The binder covers a patch of a Roadblock/LAMTOR2 domain-containing protein from a Candidatus Helarchaeota archaeon: a helix running from Arg58 to Leu70, a loop from Ile72 to Ser75, and an exposed strand from Gln76 to Glu83. The binder, a 94-residue miniprotein, pairs its first strand with that strand and lays its second helix against the target's helix.

Target sequence: MRKSEVINKGKLYDRILSKIIRKMSTGSVMLLNNDGLKIAEKTCGFNDSDGIWGSANRLLNAGEHAISELSIRKSQFVNQIFESENYLLMVGPINQDISYAILSSKVNKLSLGMLRLCAQNLREQVNDVDSS

Starting binder: MADIKYIEQDIRLSKDSEEYKEIRKNPNDPKVAEKIAKRVAKSLVKDLFGDEFDDLKMRAQFKKVSDNEFAVEVNLEDEDGRKAIIKVIIDLEE

Co-folded model of the target and the binder:
Amino acid sequence: MRKSEVINKGKLYDRILSKIIRKMSTGSVMLLNNDGLKIAEKTCGFNDSDGIWGSANRLLNAGEHAISELSIRKSQFVNQIFESENYLLMVGPINQDISYAILSSKVNKLSLGMLRLCAQNLREQVNDVDSS
Amino acid sequence: MADIKYIEQDIRLSKDSEEYKEIRKNPNDPKVAEKIAKRVAKSLVKDLFGDEFDDLKMRAQFKKVSDNEFAVEVNLEDEDGRKAIIKVIIDLEE
């Protein structure tokens, strides 16, 4: 992959994440690679995103592990939603190389249904970028 | 468990699996779906809360949502009476 193609994908990811983060006063949206490293991130209302990144990775790993423990042929992890008193965190795979995390404060007043739609749109748009 | 109120995990069953075939054969029988959901819940509890949560009470409630979608809510209670819900959504591959 040429250096200019890598930079172009990064800008496209940032634009996709910006559409979601605009719906929030406090939250974070990120893309992660297979090694658990952050590819792209948009965060608002927090000073430090490292704790958010760690939590998203922990949930992704737990979800994948739970599926592997089933020993059911070719079953796959689709989504995981974690709800605490003040936050909703949604995580899941996008493709073989990329996963997503969406953290939303409950002050944003985004429903689980709205978050699921955001995740579906994110998955579709990132896959469009990756297939280009 | 103190911070977690609700976990939802979506999984997709392959056409090739015996579990897919059994659910298709008897779509209102909760046995296979509840077995899957309890195993998922046990794995998630171990990974997120550690190995020290012995003797969790797990109670499952099954619902056929559509021809291809089944939901099982696993209600968890520890020795101290703390509660959480793990909902497992099972999608059958078309």

Structures and binding outcomes here are all computed from models, not measured. Each step changes binder residues in the running best and is judged against it.

Q: What does p.Asp10Tyr/p.Arg39Lys do, in the binder's first strand and second helix?

A: The modelled interface improves, and both changes carry forward. Tyr10 keeps aspartate's backbone hydrogen bonds and packing with the target's Val78 and Asn79. Lys39 still rests on target Leu70, without arginine's hydrogen bonds to the backbone of Glu69 and Leu70. These contacts don't explain the gain, and neither change can be credited alone.

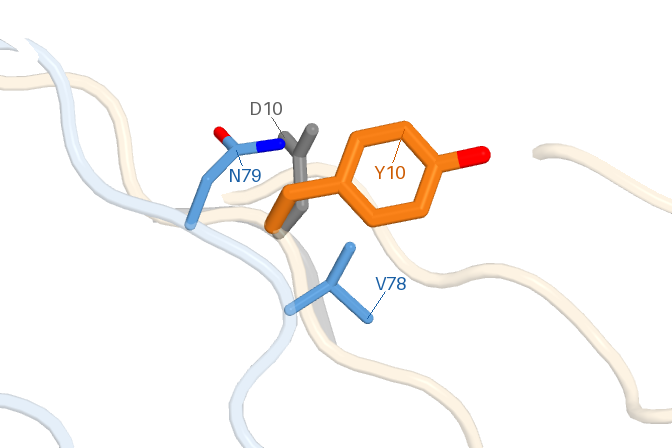
p.Asp10Tyr beside target Val78 and Asn79, with the old side chain gray, the new one orange and target residues blue. Throughout, dashed lines are the polar contacts of just the one model drawn; some don't hold up in repeat predictions, and the text doesn't count them.

Q: What if the same strand position takes p.Tyr10Thr?

A: This is predicted to stabilize the complex and becomes the running best. Thr10 retains the backbone pairing and the contact with target Val78, and trades packing against Asn79 for a hydrogen bond to it. Threonine probably suits the site because its branched shape favors strands and its hydroxyl can reach that polar neighbor.

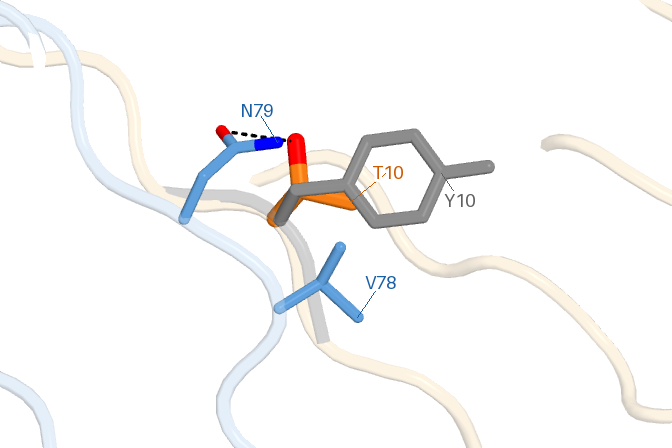
p.Tyr10Thr with target Val78 and Asn79.

Q: How does the second helix take p.Ile36Glu/p.Lys39Ala?

A: Predicted binding is sharply reduced, so the pair is dropped. Ile36 lay against the target's Leu70 and Ile72, and Lys39 against Leu70; their replacements only graze Leu70. Putting a charge beside this greasy patch while shortening a neighbor likely leaves it poorly covered.

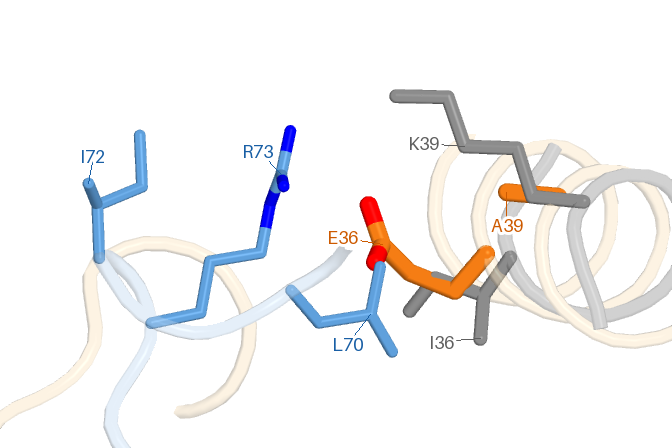
p.Ile36Glu/p.Lys39Ala near target Leu70, Ile72 and Arg73.

Q: What comes of p.Glu19Val/p.Asp47Glu, one change in each of the first two helices?

A: The modelled interface deteriorates, and neither is kept. Val19 still meets target Ile72. Glu47 preserves the contacts with target Ala62 and His65 but loses a backbone hydrogen bond to Arg58 and sits close to Glu69. Repulsion between the glutamates may contribute, though the two changes cannot be separated.

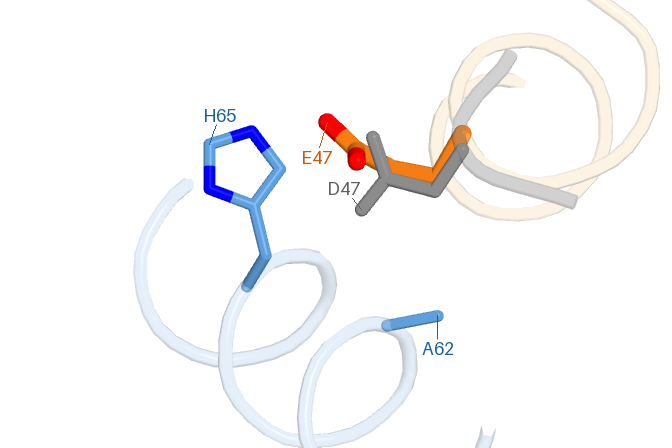
p.Asp47Glu with target Ala62 and His65.

Q: And p.Lys5Ile/p.Leu48Phe, at the start of the strand and in the second helix?

A: Predicted binding is essentially unchanged, so the running best stands. Ile5 gives up lysine's backbone pairing with target Glu83 and its contacts with Ser84 and Glu85. Phe48 touches the same target residues as leucine: Arg58, Leu59 and Ala62. Either both changes matter little or their effects cancel.

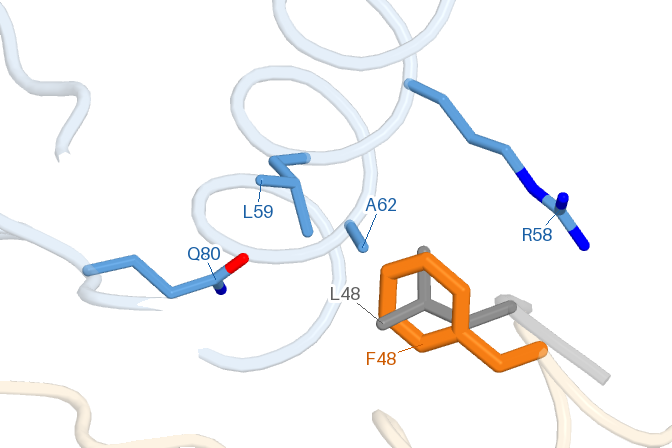
p.Leu48Phe among target Arg58, Leu59, Ala62 and Gln80.

Q: What happens near the binder's N-terminus with p.Asp3Gly/p.Tyr6Met?

A: The modelled interface holds about level, and the pair is not adopted. Gly3, in the opening loop, sheds both a backbone hydrogen bond and a charge repulsion with target Glu85, which may offset each other. Met6 pairs with and leans on target Glu83 as tyrosine did.

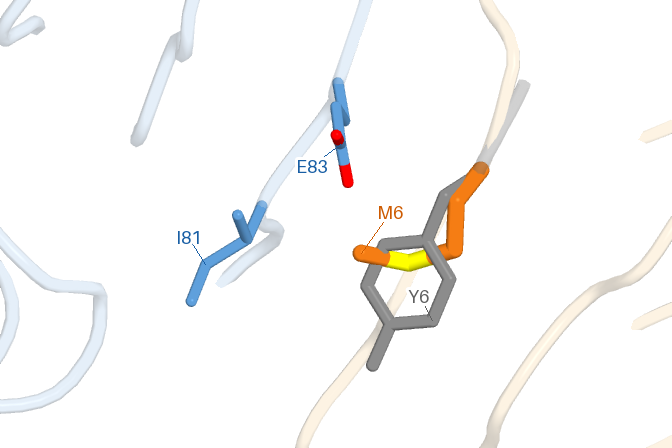
p.Tyr6Met beside target Ile81 and Glu83.

Q: What follows from p.Ile4Val/p.Ser43Val, in the opening loop and second helix?

A: Predicted binding is improved, and both valines join the running best. Val4 loses isoleucine's contact with target Phe82. Where Ser43 met only Ala66, Val43 reaches His65, Ala66 and Glu69 on the target helix, and Ala66 now touches the binder's Val40 instead of Leu44. Fuller nonpolar packing between the helices is a plausible cause, although Val43 is never tested alone.

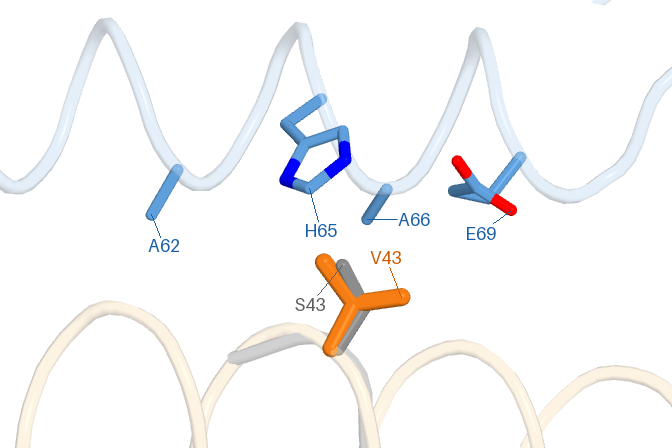
p.Ser43Val facing target Ala62, His65, Ala66 and Glu69.

Q: How does p.Lys39Asn fare in that same helix?

A: It is predicted to destabilize the complex, so lysine stays. In the running best, Lys39 lies along target Leu70 and hydrogen-bonds to the backbone of Glu69. Asn39 merely brushes Leu70. Like alanine earlier, it seems too short to supply a long carbon chain with a donor at its tip.

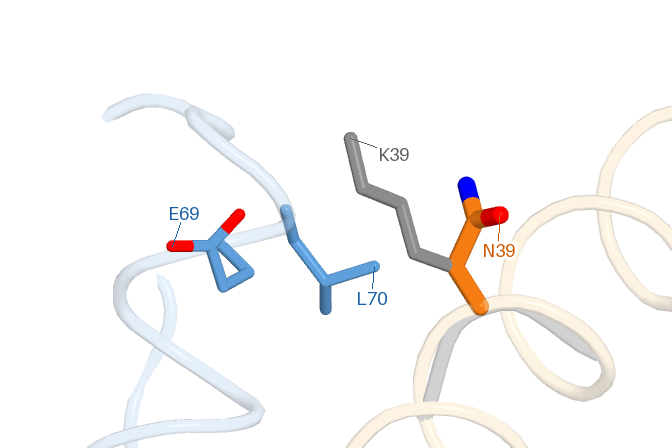
p.Lys39Asn with target Glu69 and Leu70.

Q: What about p.Ser14Leu/p.Leu44Tyr, in the loop after the strand and in the second helix?

A: The modelled interface deteriorates badly, and both are discarded. Leu14 adds a backbone hydrogen bond with target Lys74. Tyr44 extends beyond leucine's partner, Ala62, to Gly63 and Phe82, and hydrogen-bonds to Gln80. Meanwhile the binder's Arg12 loses its packing on target Val78. The added contacts don't account for the result; perhaps tyrosine crowds the space between the target's helix and strand.

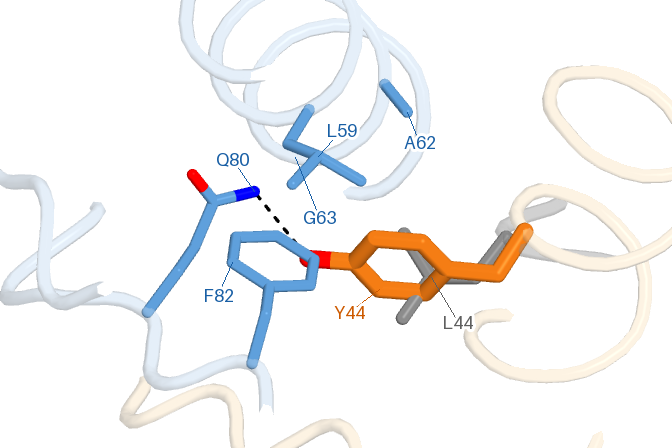
p.Leu44Tyr amid target Leu59, Ala62, Gly63, Gln80 and Phe82.

Q: Further along that loop, what is the effect of p.Asp16Glu?

A: Predicted binding barely moves, and aspartate remains. Glu16 keeps the salt bridge to target Lys74, while its packing shifts from Arg73 to Lys74. Either acid appears able to serve this positively charged loop.

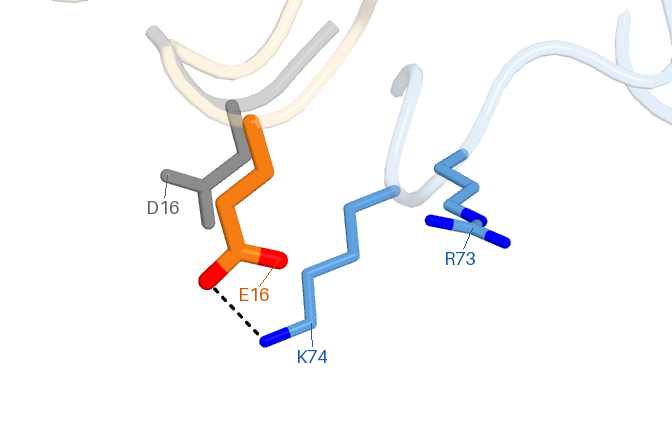
p.Asp16Glu near target Arg73 and Lys74.

Q: What does p.Tyr6Met do on its own?

A: The complex is predicted to be about as stable as before, so Tyr6 stays. Methionine again preserves the backbone bonding and packing with target Glu83, suggesting that the aromatic ring is dispensable.

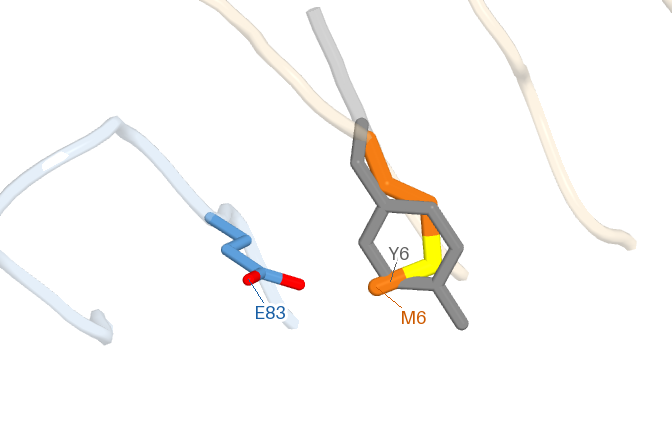
p.Tyr6Met against target Glu83.

Q: Where does p.Ser17Arg/p.Asp47Glu lead, in the loop and second helix?

A: Predicted binding is greatly reduced, and the running best is retained. Position 17 only skims the target with either side chain, and Glu47 keeps aspartate's contacts with target Ala62 and His65. However, the binder's Glu19 and Ile36 both come away from target Ile72. Arginine may disturb the neighboring loop, but Glu47 has now appeared in two weaker designs and could share the blame.

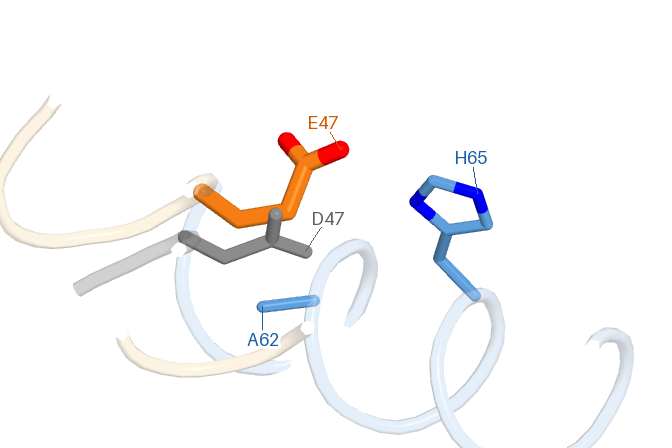
p.Asp47Glu alongside target Ala62 and His65.

Q: What results from p.Glu19Gln/p.Ile36Val, in the first and second helices?

A: The pair is predicted to destabilize the complex and is set aside. Gln19 still touches target Ile72, but the shorter Val36 reaches only Leu70, and the binder's Val40 slips off target Ala66. Thinner hydrophobic cover is a likely cost, though losing the charge at position 19 may also matter.

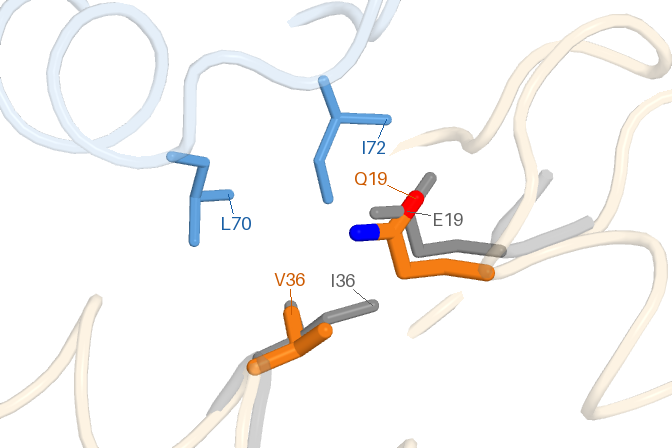
p.Ile36Val and p.Glu19Gln with target Leu70 and Ile72.

Q: How about p.Asp16Tyr/p.Glu19Ile, in the loop and first helix?

A: The modelled interface deteriorates severely, so neither carries forward. Tyr16 forfeits the salt bridge to target Lys74 and the contact with Arg73. Ile19 maintains contact with target Ile72, but the binder's Ile36 loses it. Removing two acids near a basic loop probably outweighs a new backbone hydrogen bond from binder Ser14 to target Ser75.

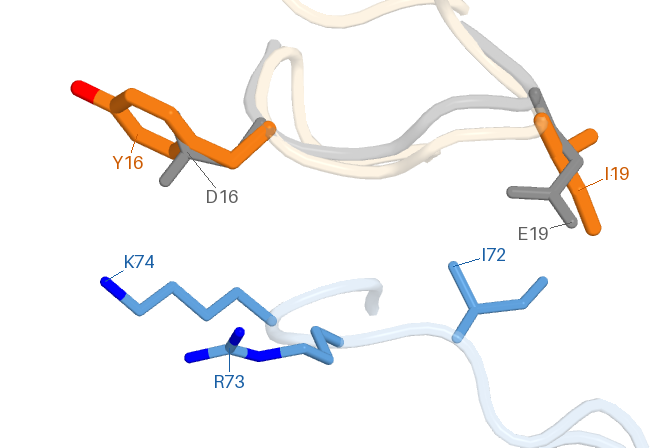
p.Asp16Tyr/p.Glu19Ile by target Ile72, Arg73 and Lys74.

Q: Back on the strand, what does p.Tyr6Leu bring?

A: Predicted binding is much the same, and tyrosine is kept. Leu6 stops packing against target Glu83 but holds the backbone pairing, while the binder's Lys5 picks up contact with Glu83. As with methionine, the backbone seems to do most of the work.

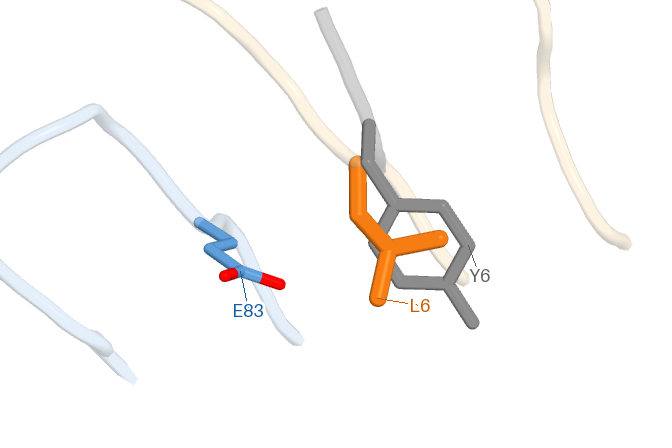
p.Tyr6Leu next to target Glu83.

Q: And p.Ile11Val, further along the strand?

A: The modelled interface shows no clear change, so Ile11 remains. Valine still meets target Ile67, suggesting that a slightly smaller branched hydrophobe is enough here.

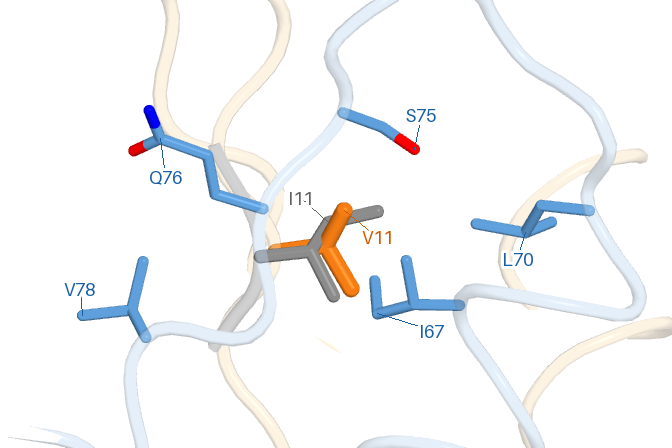
p.Ile11Val surrounded by target Ile67, Leu70, Ser75, Gln76 and Val78.

The best design overall comes from the seventh step and carries p.Ile4Val/p.Asp10Thr/p.Arg39Lys/p.Ser43Val. Its predicted binding is greatly improved over the start, and its interface is modelled with confidence.

Final binder: MADVKYIEQTIRLSKDSEEYKEIRKNPNDPKVAEKIAKKVAKVLVKDLFGDEFDDLKMRAQFKKVSDNEFAVEVNLEDEDGRKAIIKVIIDLEE

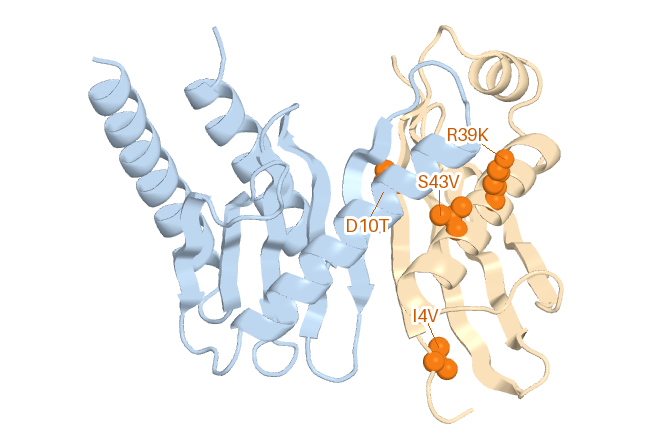
The whole final complex, with the target pale blue, the binder pale orange and side chains that differ from the start as orange spheres.

Against this target, the predictions favor a binder strand whose positions 6, 8, 10 and 12 pair with the target's exposed strand. Position 6 tolerates several side chains, while position 10 prefers threonine to tyrosine beside target Asn79. Binder Glu8 and Gln9, never varied, add a salt bridge to target Arg116 and hydrogen bonds to Gly63 and Gln80. Position 11 accepts isoleucine or valine against target Ile67.

Along the target helix, the models favor Ile36 covering Leu70 and Ile72, a long lysine at 39 reaching the Glu69 backbone, and compact hydrophobes at 40, 43 and 44, with Asp47 bonding to His65 and Leu48 against Leu59. Near target Lys74, they favor an acid at position 16.

Avoid shortening position 39 or uncovering target Ile72. Designs with Tyr44, Leu14, Arg17, Glu47 or a replacement for Glu19 also have reduced predicted binding, though none of those changes is tested alone.